Q: Which surface of the target does this binder cover? The target is carboxypeptidase regulatory-like domain-containing protein from Planctomycetia, possibly one domain of it, and the binder is a nanobody. Numbers run sequentially along each chain, not by an antibody scheme.
Target sequence: MLRRTLIALLFLIPLGFTGCGSGNPHLHGKVTFTDGTPLDKGSVCFLKEGYLARGQIKSDGSYEVGSLEENDGLPPGTYQVYIDGATVEDTRSPTGTSPMLDADMTKPETSGLTVTVPVDNGTLDITVKKPKKK
Starting binder sequence: QVQLQESGGGLVQPGGSLRLSCAASGSFSSLHIMGWYRQAPGKQREQVATIDSGGNKAYADSVKGRFTISRDNAKNTVYLQMNSLKPEDTAVYYCNANWQSWSGGFKYSWGQGTQVTVSS

The predicted pose of the binder on its target:
Amino acid sequence: MLRRTLIALLFLIPLGFTGCGSGNPHLHGKVTFTDGTPLDKGSVCFLKEGYLARGQIKSDGSYEVGSLEENDGLPPGTYQVYIDGATVEDTRSPTGTSPMLDADMTKPETSGLTVTVPVDNGTLDITVKKPKKK
Amino acid sequence: QVQLQESGGGLVQPGGSLRLSCAASGSFSSLHIMGWYRQAPGKQREQVATIDSGGNKAYADSVKGRFTISRDNAKNTVYLQMNSLKPEDTAVYYCNANWQSWSGGFKYSWGQGTQVTVSS
């Protein structure tokens, strides 16, 4: 057939292809406030029944999801998405910290965010809200 | 740097109980997500239980109702209470922590593991 080299070439695109070492889909993105300012603390958490994956948020707001190791992706499925650990030190607070986010964003049930993995292009950008005034 | 030290593993009969502890030490500004993972011979490491800094918990289906994760932030320690142990729970159990350094970077750290053997 066209068993010609053309078919073999397609099949030999090792072009750094690869990051399929773990077998899980990869996911990355950025976390920003509504004004475009990056969130620079905490972890993005991806929770489904019985399983948690997470990505630490870097100073530019970027994150890469890991399960057993950094950036090894997460199993396919539908996840609730929330942010853990986005606080700043505040010695005047009773707890020694102040939240950076609306409390709803810190719980899987109230964040209102879900994602089904795999995601096209492996990217999920997240917008977060500052704490509500009481 | 964070060092994680597991303890509490051992040999136990089916139906028995063990409590694992994992103490974090070293230089870090905060601990965030902590958890327990396990690996049986010839199998992939699997997530057993996690607890985040806000207290949200997740448990593998195979351990729900039998295992309880908790943490003592004053001691930088996470615990796994394992009840109603079964032979299928036999594995090396690893502690994991997500932590922030004083320079602002985030890291994962693993403990060296503690053996749990459930056998009659």
């Amino acid at each position: 057939m066209l068993r010609r080299t053309l078919i073999a070439l397609l099949f030999l695109i090792p072009l750094g292809f690869t990051g399929c070492g773990s077998g899980n889909p990869h996911l990355h993105g950025k976390v920003t406030f509504t004004d475009g300012t990056p969130l620079d603390k905490g972890s993005v958490c991806f929770l489904k029944e019985g399983y948690l994956a997470r990505g630490q948020i870097k100073s530019d707001g970027s994150y890469e999801v890991g399960s057993l190791e950094e950036n090894d992706g997460l199993p396919p499925g539908t996840y609730q998405v929330y942010i853990d650990g986005a606080t700043v030190e505040d010695t005047r607070s009773p707890t020694g910290t102040s939240p950076m986010l609306d409390a709803d964003m810190t719980k899987p049930e109230t964040s209102g965010l879900t994602v089904t993995v795999p995601v096209d292009n492996g990217t999920l950008d997240i917008t977060v809200k500052k704490p509500k005034k009481k | 740097q964070v060092q994680l030290q597991e303890s509490g593993g051992g040999l136990v009969q089916p139906g028995g109980s063990l409590r694992l502890s994992c103490a974090a030490s070293g230089s870090f500004s905060s601990l965030h997500i902590m958890g327990w993972y396990r690996q049986a011979p010839g199998k992939q490491r699997e997530q057993v239980a996690t607890i985040d800094s806000g207290g949200n918990k997740a448990y593998a289906d195979s351990v729900k109702g039998r295992f309880t994760i908790s943490r003592d932030n004053a001691k930088n320690t996470v615990y796994l209470q394992m009840n109603s142990l079964k032979p299928e729970d036999t594995a090396v159990y690893y502690c994991n922590a997500n932590w922030q350094s004083w320079s602002g970077g985030f890291k994962y750290s693993w403990g060296q593991g503690t053996q749990v053997t459930v056998s009659s």

A: It covers a strand face of the target plus neighbouring loops. Target L47, Y51 and L52 offer greasy contact, R54 is a positive centre, and E49, D84 and E89 are acidic. Loop residues K41, G42, G85 and P108 lie around the edges. In the starting binder, CDR1 I33 packs against L52 and R54, CDR2 S53 hydrogen-bonds to D84, and CDR3 F106 sits against K41, G42 and Q56. Framework residues join in: Y37 bonds to R54, and K64 forms a salt bridge with E49. All structures and binding changes here come from a prediction model's calculations; nothing has been measured in a lab.

Q: The first trial combines S29F in CDR1 with N98D in CDR3. Does the binder bind the target more or less avidly?

A: More avidly, by prediction, so this pair becomes the current lead. S29 had no steady contact, while F29 packs on target E89. N98 hydrogen-bonded to S43; D98 instead forms a salt bridge with R54. Matching a negative charge to R54 may help, but the two substitutions' effects aren't separated.

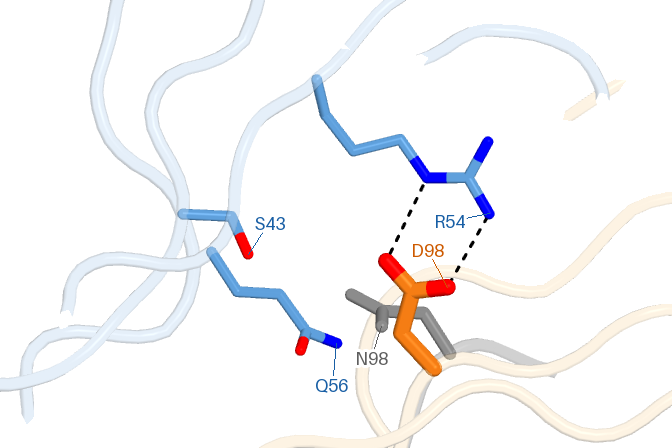
N98D beside target S43, R54 and Q56, with the old side chain gray, the new one orange and the target's residues blue. Throughout, dashed lines are the polar contacts of just the one model drawn; the text follows the consensus of the predictions, so the two can differ.

Q: The next trial is I33Q+D52Y+G54S+N96V, spanning CDR1, CDR2 and CDR3. Does that variant still hold onto the target as well as before?

A: No, it is predicted to hold on far less well, and the current lead stays. I33 packed on L52 and R54, D52 hydrogen-bonded to Y82, and N96 hydrogen-bonded to R54; G54 only brushed D84. The model finds no reliable bound arrangement for the variant, so its new contacts can't be read. Swapping greasy I33 for polar glutamine may contribute, though four changes are mixed together.

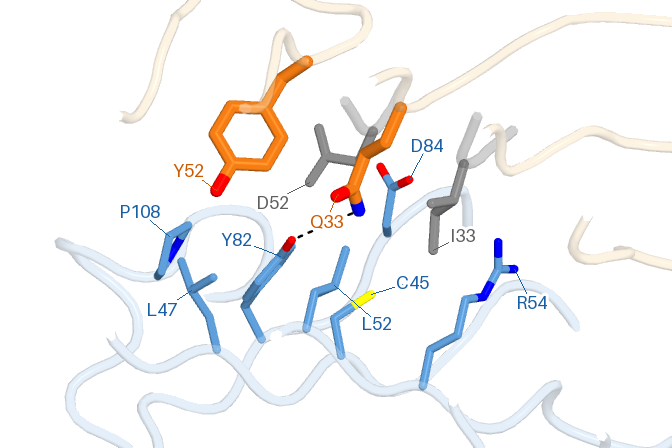
D52Y and I33Q near target L52, R54, Y82 and D84.

Q: Now I33K in CDR1, G54R in CDR2 and Y108S in CDR3. Tell me whether this variant gains or loses affinity for the target.

A: It loses a great deal of affinity, according to the prediction, and isn't carried forward. I33 had its packing on L52 and R54, whereas G54 and Y108 made only slight contacts. Again there is no dependable bound arrangement to inspect. One plausible problem is K33's positive charge near target R54, but the trial can't isolate it.

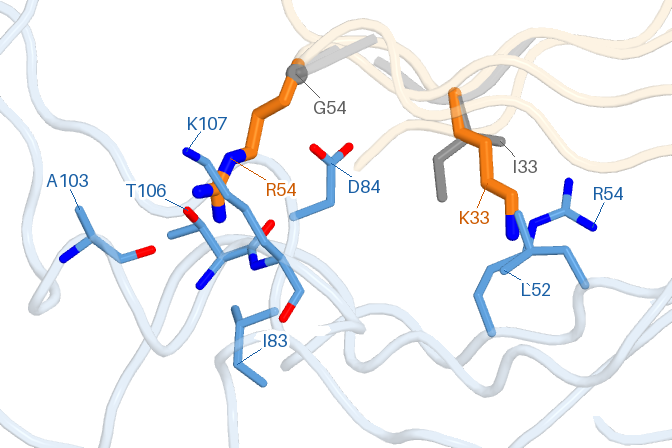
I33K and G54R laid onto the earlier design's pose, near target L52, R54 and D84.

Q: What about I33Y+F106W, one substitution in CDR1 and one in CDR3? Would you expect it to destabilise the binder–target complex?

A: Yes, the complex is predicted to be less stable, so the current lead remains. Y33 still packs on L52 and R54, and W106 still packs on K41, G42 and Q56. Elsewhere, Y37 gives up its hydrogen bond to R54 for one to the backbone of S67. The bulkier side chains may fit less comfortably despite keeping their contacts.

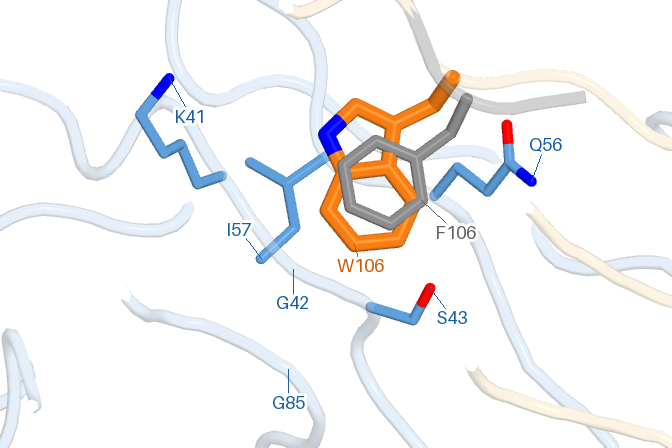
F106W beside target K41, G42 and Q56.

Q: Would ordering S53D+Y59S+F106I+K107E, with two changes in CDR2 and two in CDR3, give me a better binder than I have now?

A: No, a worse binder, by prediction; keep the current lead. S53 made side-chain and backbone hydrogen bonds to D84, but D53 keeps only a marginal contact. I106 loses F106's packing on K41, and E107 loses K107's backbone hydrogen bond to Q56. Y59 and S59 both touch G50 only lightly. Putting acidic D53 against acidic D84 is a likely handicap, though not the only candidate.

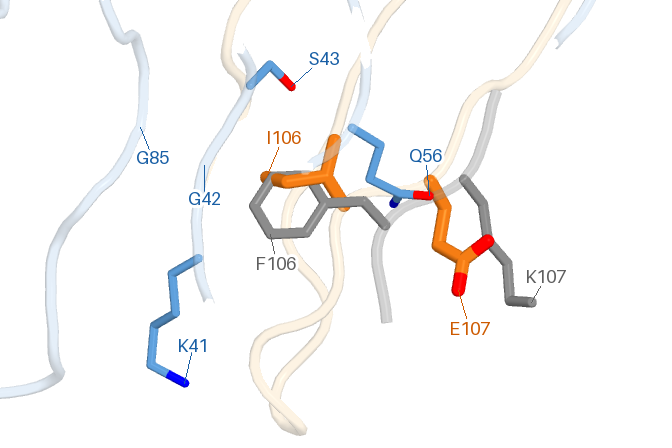
F106I and K107E near target K41, G42 and Q56.

Q: Next, I33F+D52L+G54T+F106M, across all three CDRs. Does the binder bind the target more or less avidly?

A: Much less avidly, the model suggests, and the lead is unchanged. F33 retains packing on L52 and R54, but L52 in the binder loses D52's hydrogen bond to Y82. T54 swaps a faint touch on D84 for one on T106, and M106 loses contact with K41. The Y37 bond to R54 and S53's backbone bond to D84 also disappear. Lost polar contacts may outweigh the added greasy surface.

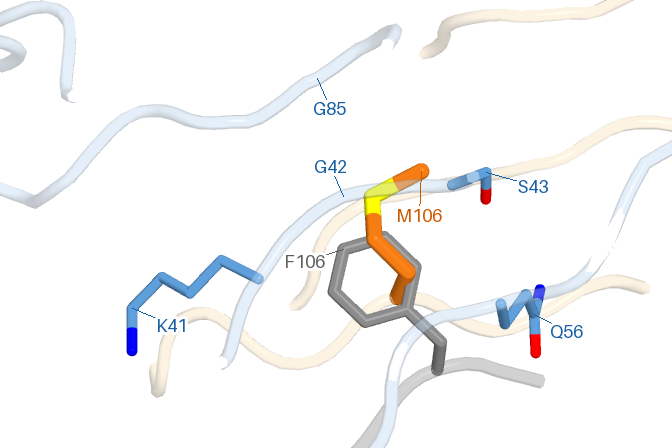
F106M near target K41, G42, Q56 and G85.

Q: Consider S53H in CDR2 with K107Q in CDR3. Does this variant still hold onto the target as well as before?

A: No, it holds on less well in the prediction, so it is set aside. H53 keeps the backbone hydrogen bond to D84 but loses the one made by S53's side chain. Q107 preserves K107's backbone bond to Q56. The lost side-chain bond is a reasonable explanation, though K107Q can't be ruled out.

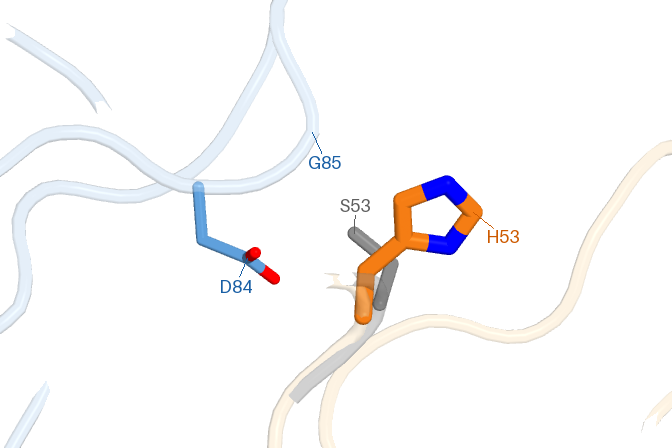
S53H beside target D84 and G85.

Q: The following trial is F28V+A58V+Y108R, in CDR1, CDR2 and CDR3 respectively. Does it gain or lose affinity for the target?

A: It gains affinity, by prediction, and becomes the current lead. V58 packs firmly on L47, G50, Y51 and L52, where A58 only grazed them. Y108 had light contacts; R108 packs on R54 and hydrogen-bonds to the backbone of G66 and S67, despite sitting near R54's like charge. Position 28 has no steady contact either way. V58's larger greasy surface may help, but credit remains shared.

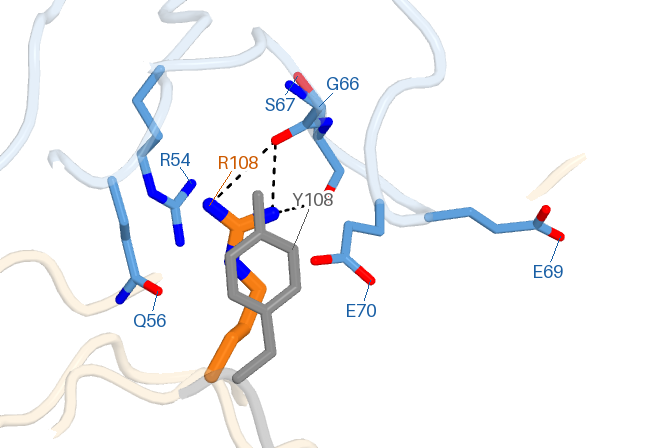
Y108R near target R54, Q56, G66 and S67.

Q: With that as the current lead, would H32S in CDR1 plus D52V in CDR2 destabilise the binder–target complex?

A: No, predicted stability stays about the same, and the current lead is kept. S32 loses H32's packing on G85. V52 loses D52's hydrogen bond to Y82 but still packs on D84, while R108 gains contacts with E69 and E70. Removing D52's negative charge near D84 may offset the lost bond.

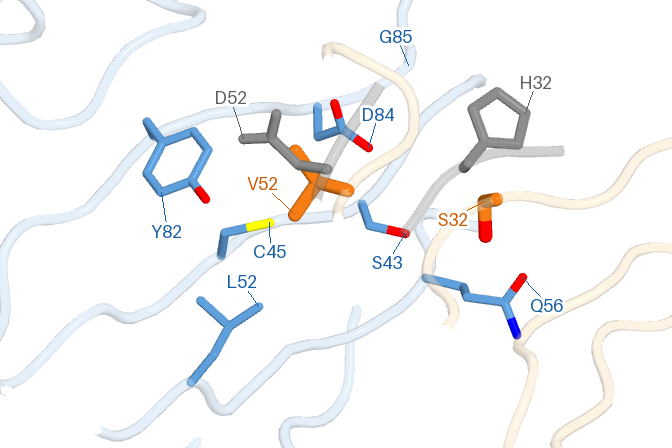
D52V and H32S near target Y82, D84 and G85.

Q: Would ordering V58L in CDR2 with F106L in CDR3 give me a better binder than the current lead?

A: No, the prediction points to a worse binder, so the lead stays. L58 keeps V58's packing on L47, G50, Y51 and L52. L106 retains Q56 but drops F106's contact with K41. Losing the broad aromatic ring may matter, although V58L could contribute too.

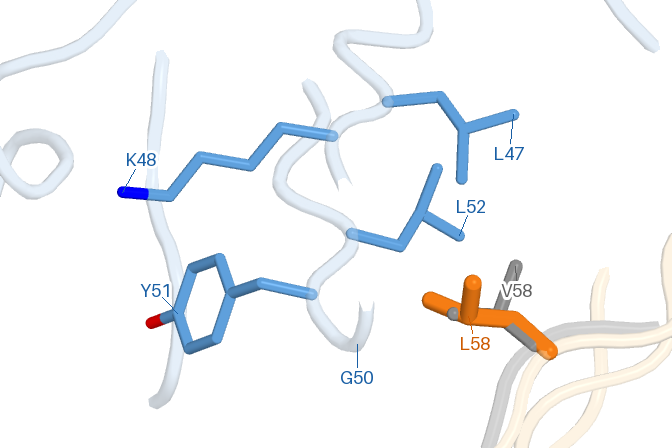
V58L against target L47, G50, Y51 and L52.

Q: Try F29Y in CDR1 and D98Y in CDR3. Is binding more or less avid?

A: Far less avid, as modelled, and the current lead stands. F29 packed on E89; Y29 only skims E89 and T97. Y98 packs on S43 and Q56 and hydrogen-bonds to Q56's backbone, but gives up D98's salt bridge with R54. Losing that charge pairing is a likely cost, with F29Y's share unresolved.

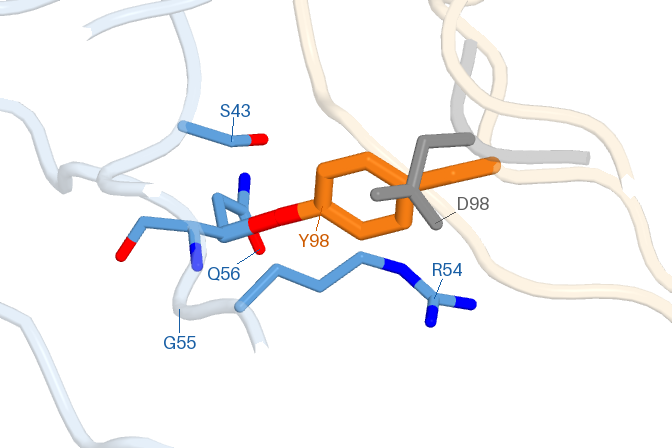
D98Y beside target S43, R54 and Q56.

Q: Does D52Y in CDR2 plus D98W in CDR3 still hold onto the target as well as before?

A: No, it is expected to hold on much less well, and the lead does not change. D52 hydrogen-bonded to Y82 and packed on D84, while D98 had its salt bridge with R54. No trustworthy bound arrangement emerges for the pair. Two bulky aromatics replace two small acids, so crowding and lost charge pairing are both possible reasons.

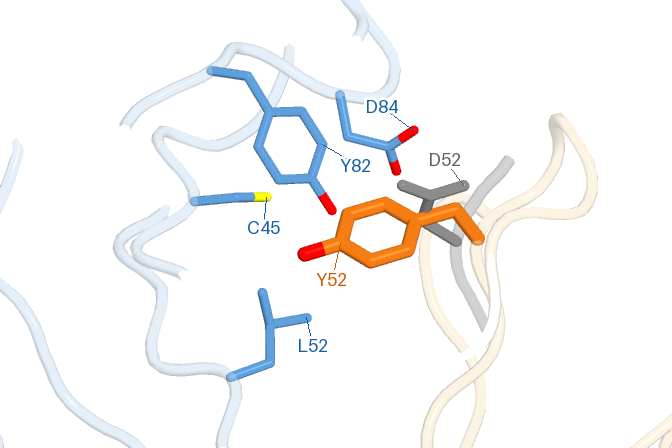
D52Y laid onto the earlier design's pose, near target L52, Y82 and D84.

Q: Next come N56F and K57T in CDR2, with Q100T and R108N in CDR3. Does the variant gain or lose affinity?

A: It gains affinity, the prediction says, and replaces the current lead. N56 made only light contacts, but F56 packs on L47 and P108. N108 packs on Q56, giving up R108's backbone-directed hydrogen bonds and its closeness to like-charged R54. T57 and T100 have no steady contact. F56's greasy surface suits L47 and P108, though the gain belongs to the whole set.

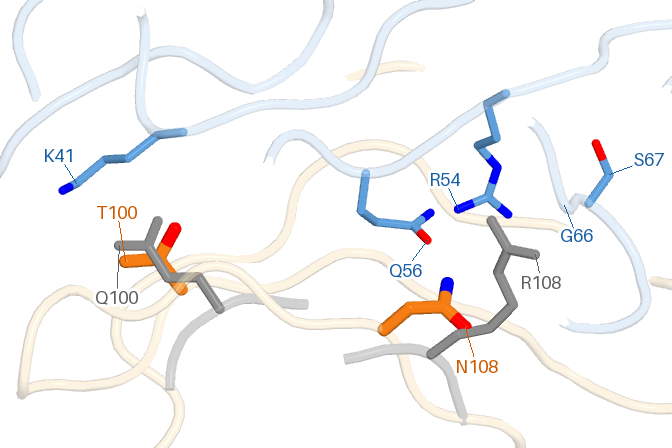
R108N and Q100T near target K41, R54, Q56, G66 and S67.

Q: Would T50E+S53K+F56V in CDR2, joined by N108H in CDR3, destabilise the new complex?

A: Yes, strongly, by prediction, so the current lead is retained. E50 gains packing on L52 and a salt bridge with R54. Yet K53 loses both S53 hydrogen bonds to D84, V56 loses packing on L47, and H108 makes only faint contacts. Y37 and N96 also lose their bonds to R54. E50 may draw R54 away from those partners.

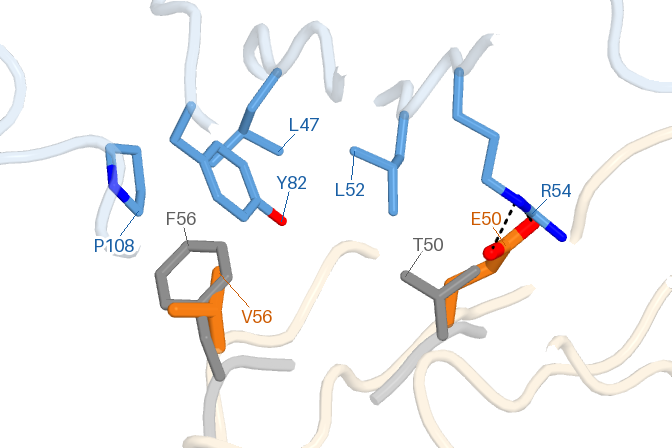
F56V and T50E near target L47, L52, R54 and P108.

Q: Would ordering F29N in CDR1 with S53K, F56L and V58A in CDR2 give me a better binder?

A: No, a far worse one is predicted, and the lead holds. N29 only skims T95 and T97, losing F29's firmer packing. K53 has no steady contact, and A58 barely reaches L47, G50 and Y51. L56 does keep F56's packing on L47 and P108. The overall loss of greasy contact is a plausible factor, alongside the missing S53 bonds.

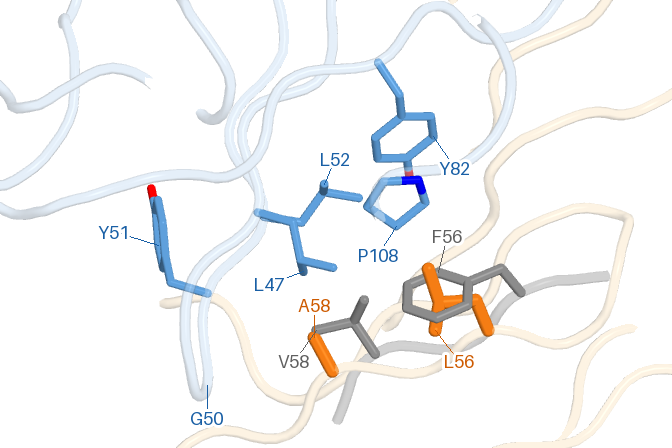
V58A and F56L near target L47, G50, Y51 and P108.

Q: How about H32E in CDR1 with D98Y in CDR3: more or less avid binding?

A: Less avid, it seems from the model, so the current lead continues. E32 replaces H32's packing on G85 with a position near like-charged D84. Y98 packs on R54 and Q56 but loses D98's salt bridge with R54 and hydrogen bonds to S43 and Q56. Unfavourable charge changes at both positions fit the result, without showing which matters more.

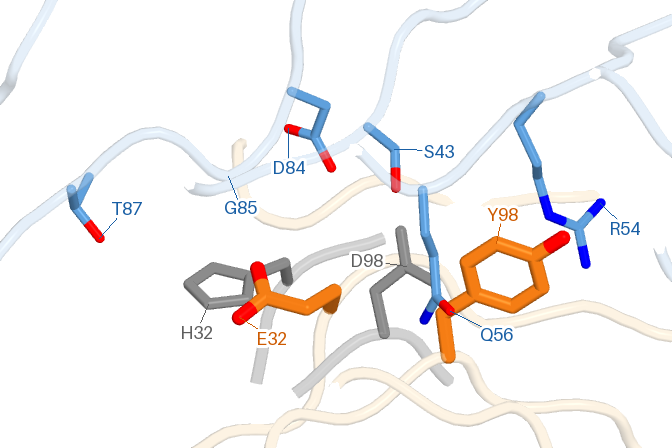
D98Y and H32E near target S43, R54, Q56, D84 and G85.

Q: Finally, I33V in CDR1, D52E in CDR2 and G104L in CDR3. Does this variant hold on as well as the current lead?

A: No, it is predicted to hold on less well and isn't adopted. V33 keeps R54 but loses packing on L52 and the backbone bond to D84. E52 preserves the hydrogen bond to Y82, while L104 loses G104's backbone bond to K41. S53's bonds to D84 vanish too. V33's smaller side chain may explain its reduced packing, but not the whole outcome.

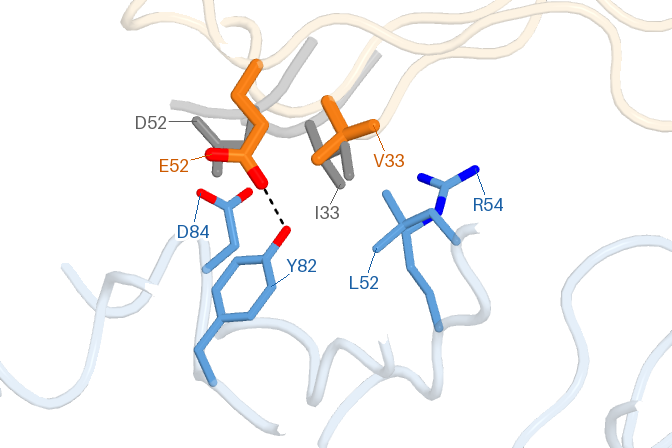
I33V and D52E near target L52, R54, Y82 and D84.

Q: Which design is best overall, and how does it compare with the start?

A: The best is the lead set by N56F+K57T+Q100T+R108N, which also carries S29F, N98D, F28V and A58V. Its predicted binding is far better than the starting design's.
Final binder sequence: QVQLQESGGGLVQPGGSLRLSCAASGSVFSLHIMGWYRQAPGKQREQVATIDSGGFTVYADSVKGRFTISRDNAKNTVYLQMNSLKPEDTAVYYCNADWTSWSGGFKNSWGQGTQVTVSS

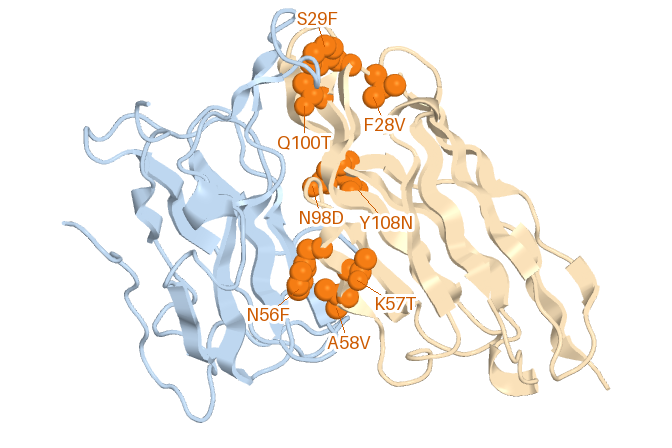
The whole final complex, with the target pale blue, the binder pale orange and the side chains that differ from the start shown as orange spheres.

Q: What does this target want from a binder?

A: The predictions favor greasy side chains over its greasy patches: I33 on L52, V58 on L47 and Y51, and F56 on L47 and P108. At position 33, every replacement tried came in a losing combination, including other greasy residues, so fit seems to matter as well as polarity. F106 also looks worth keeping: tryptophan, isoleucine, leucine and methionine all appeared in weaker variants. F29 is favored over the tyrosine and asparagine tried, again with other changes present.

Near R54, a small acid at position 98 looks best; tyrosine and tryptophan there accompanied losses. Near D84, S53 offers compact hydrogen bonding, and aspartate, histidine and lysine all appeared in weaker designs. Avoid adding negative charge there without a compensating contact. D52 is less clear-cut: valine alongside H32S left predicted binding about level, whereas tyrosine appeared only in heavily weakened combinations.

Position 108 tolerates more than one solution, since arginine and then asparagine arrived in improved sets. Keep the Y37 and N96 bonds to R54 and the K64 salt bridge with E49 as sensible anchors, though none of those three residues was tested alone. Most trials mixed substitutions, so these are preferences to test, not proven rules.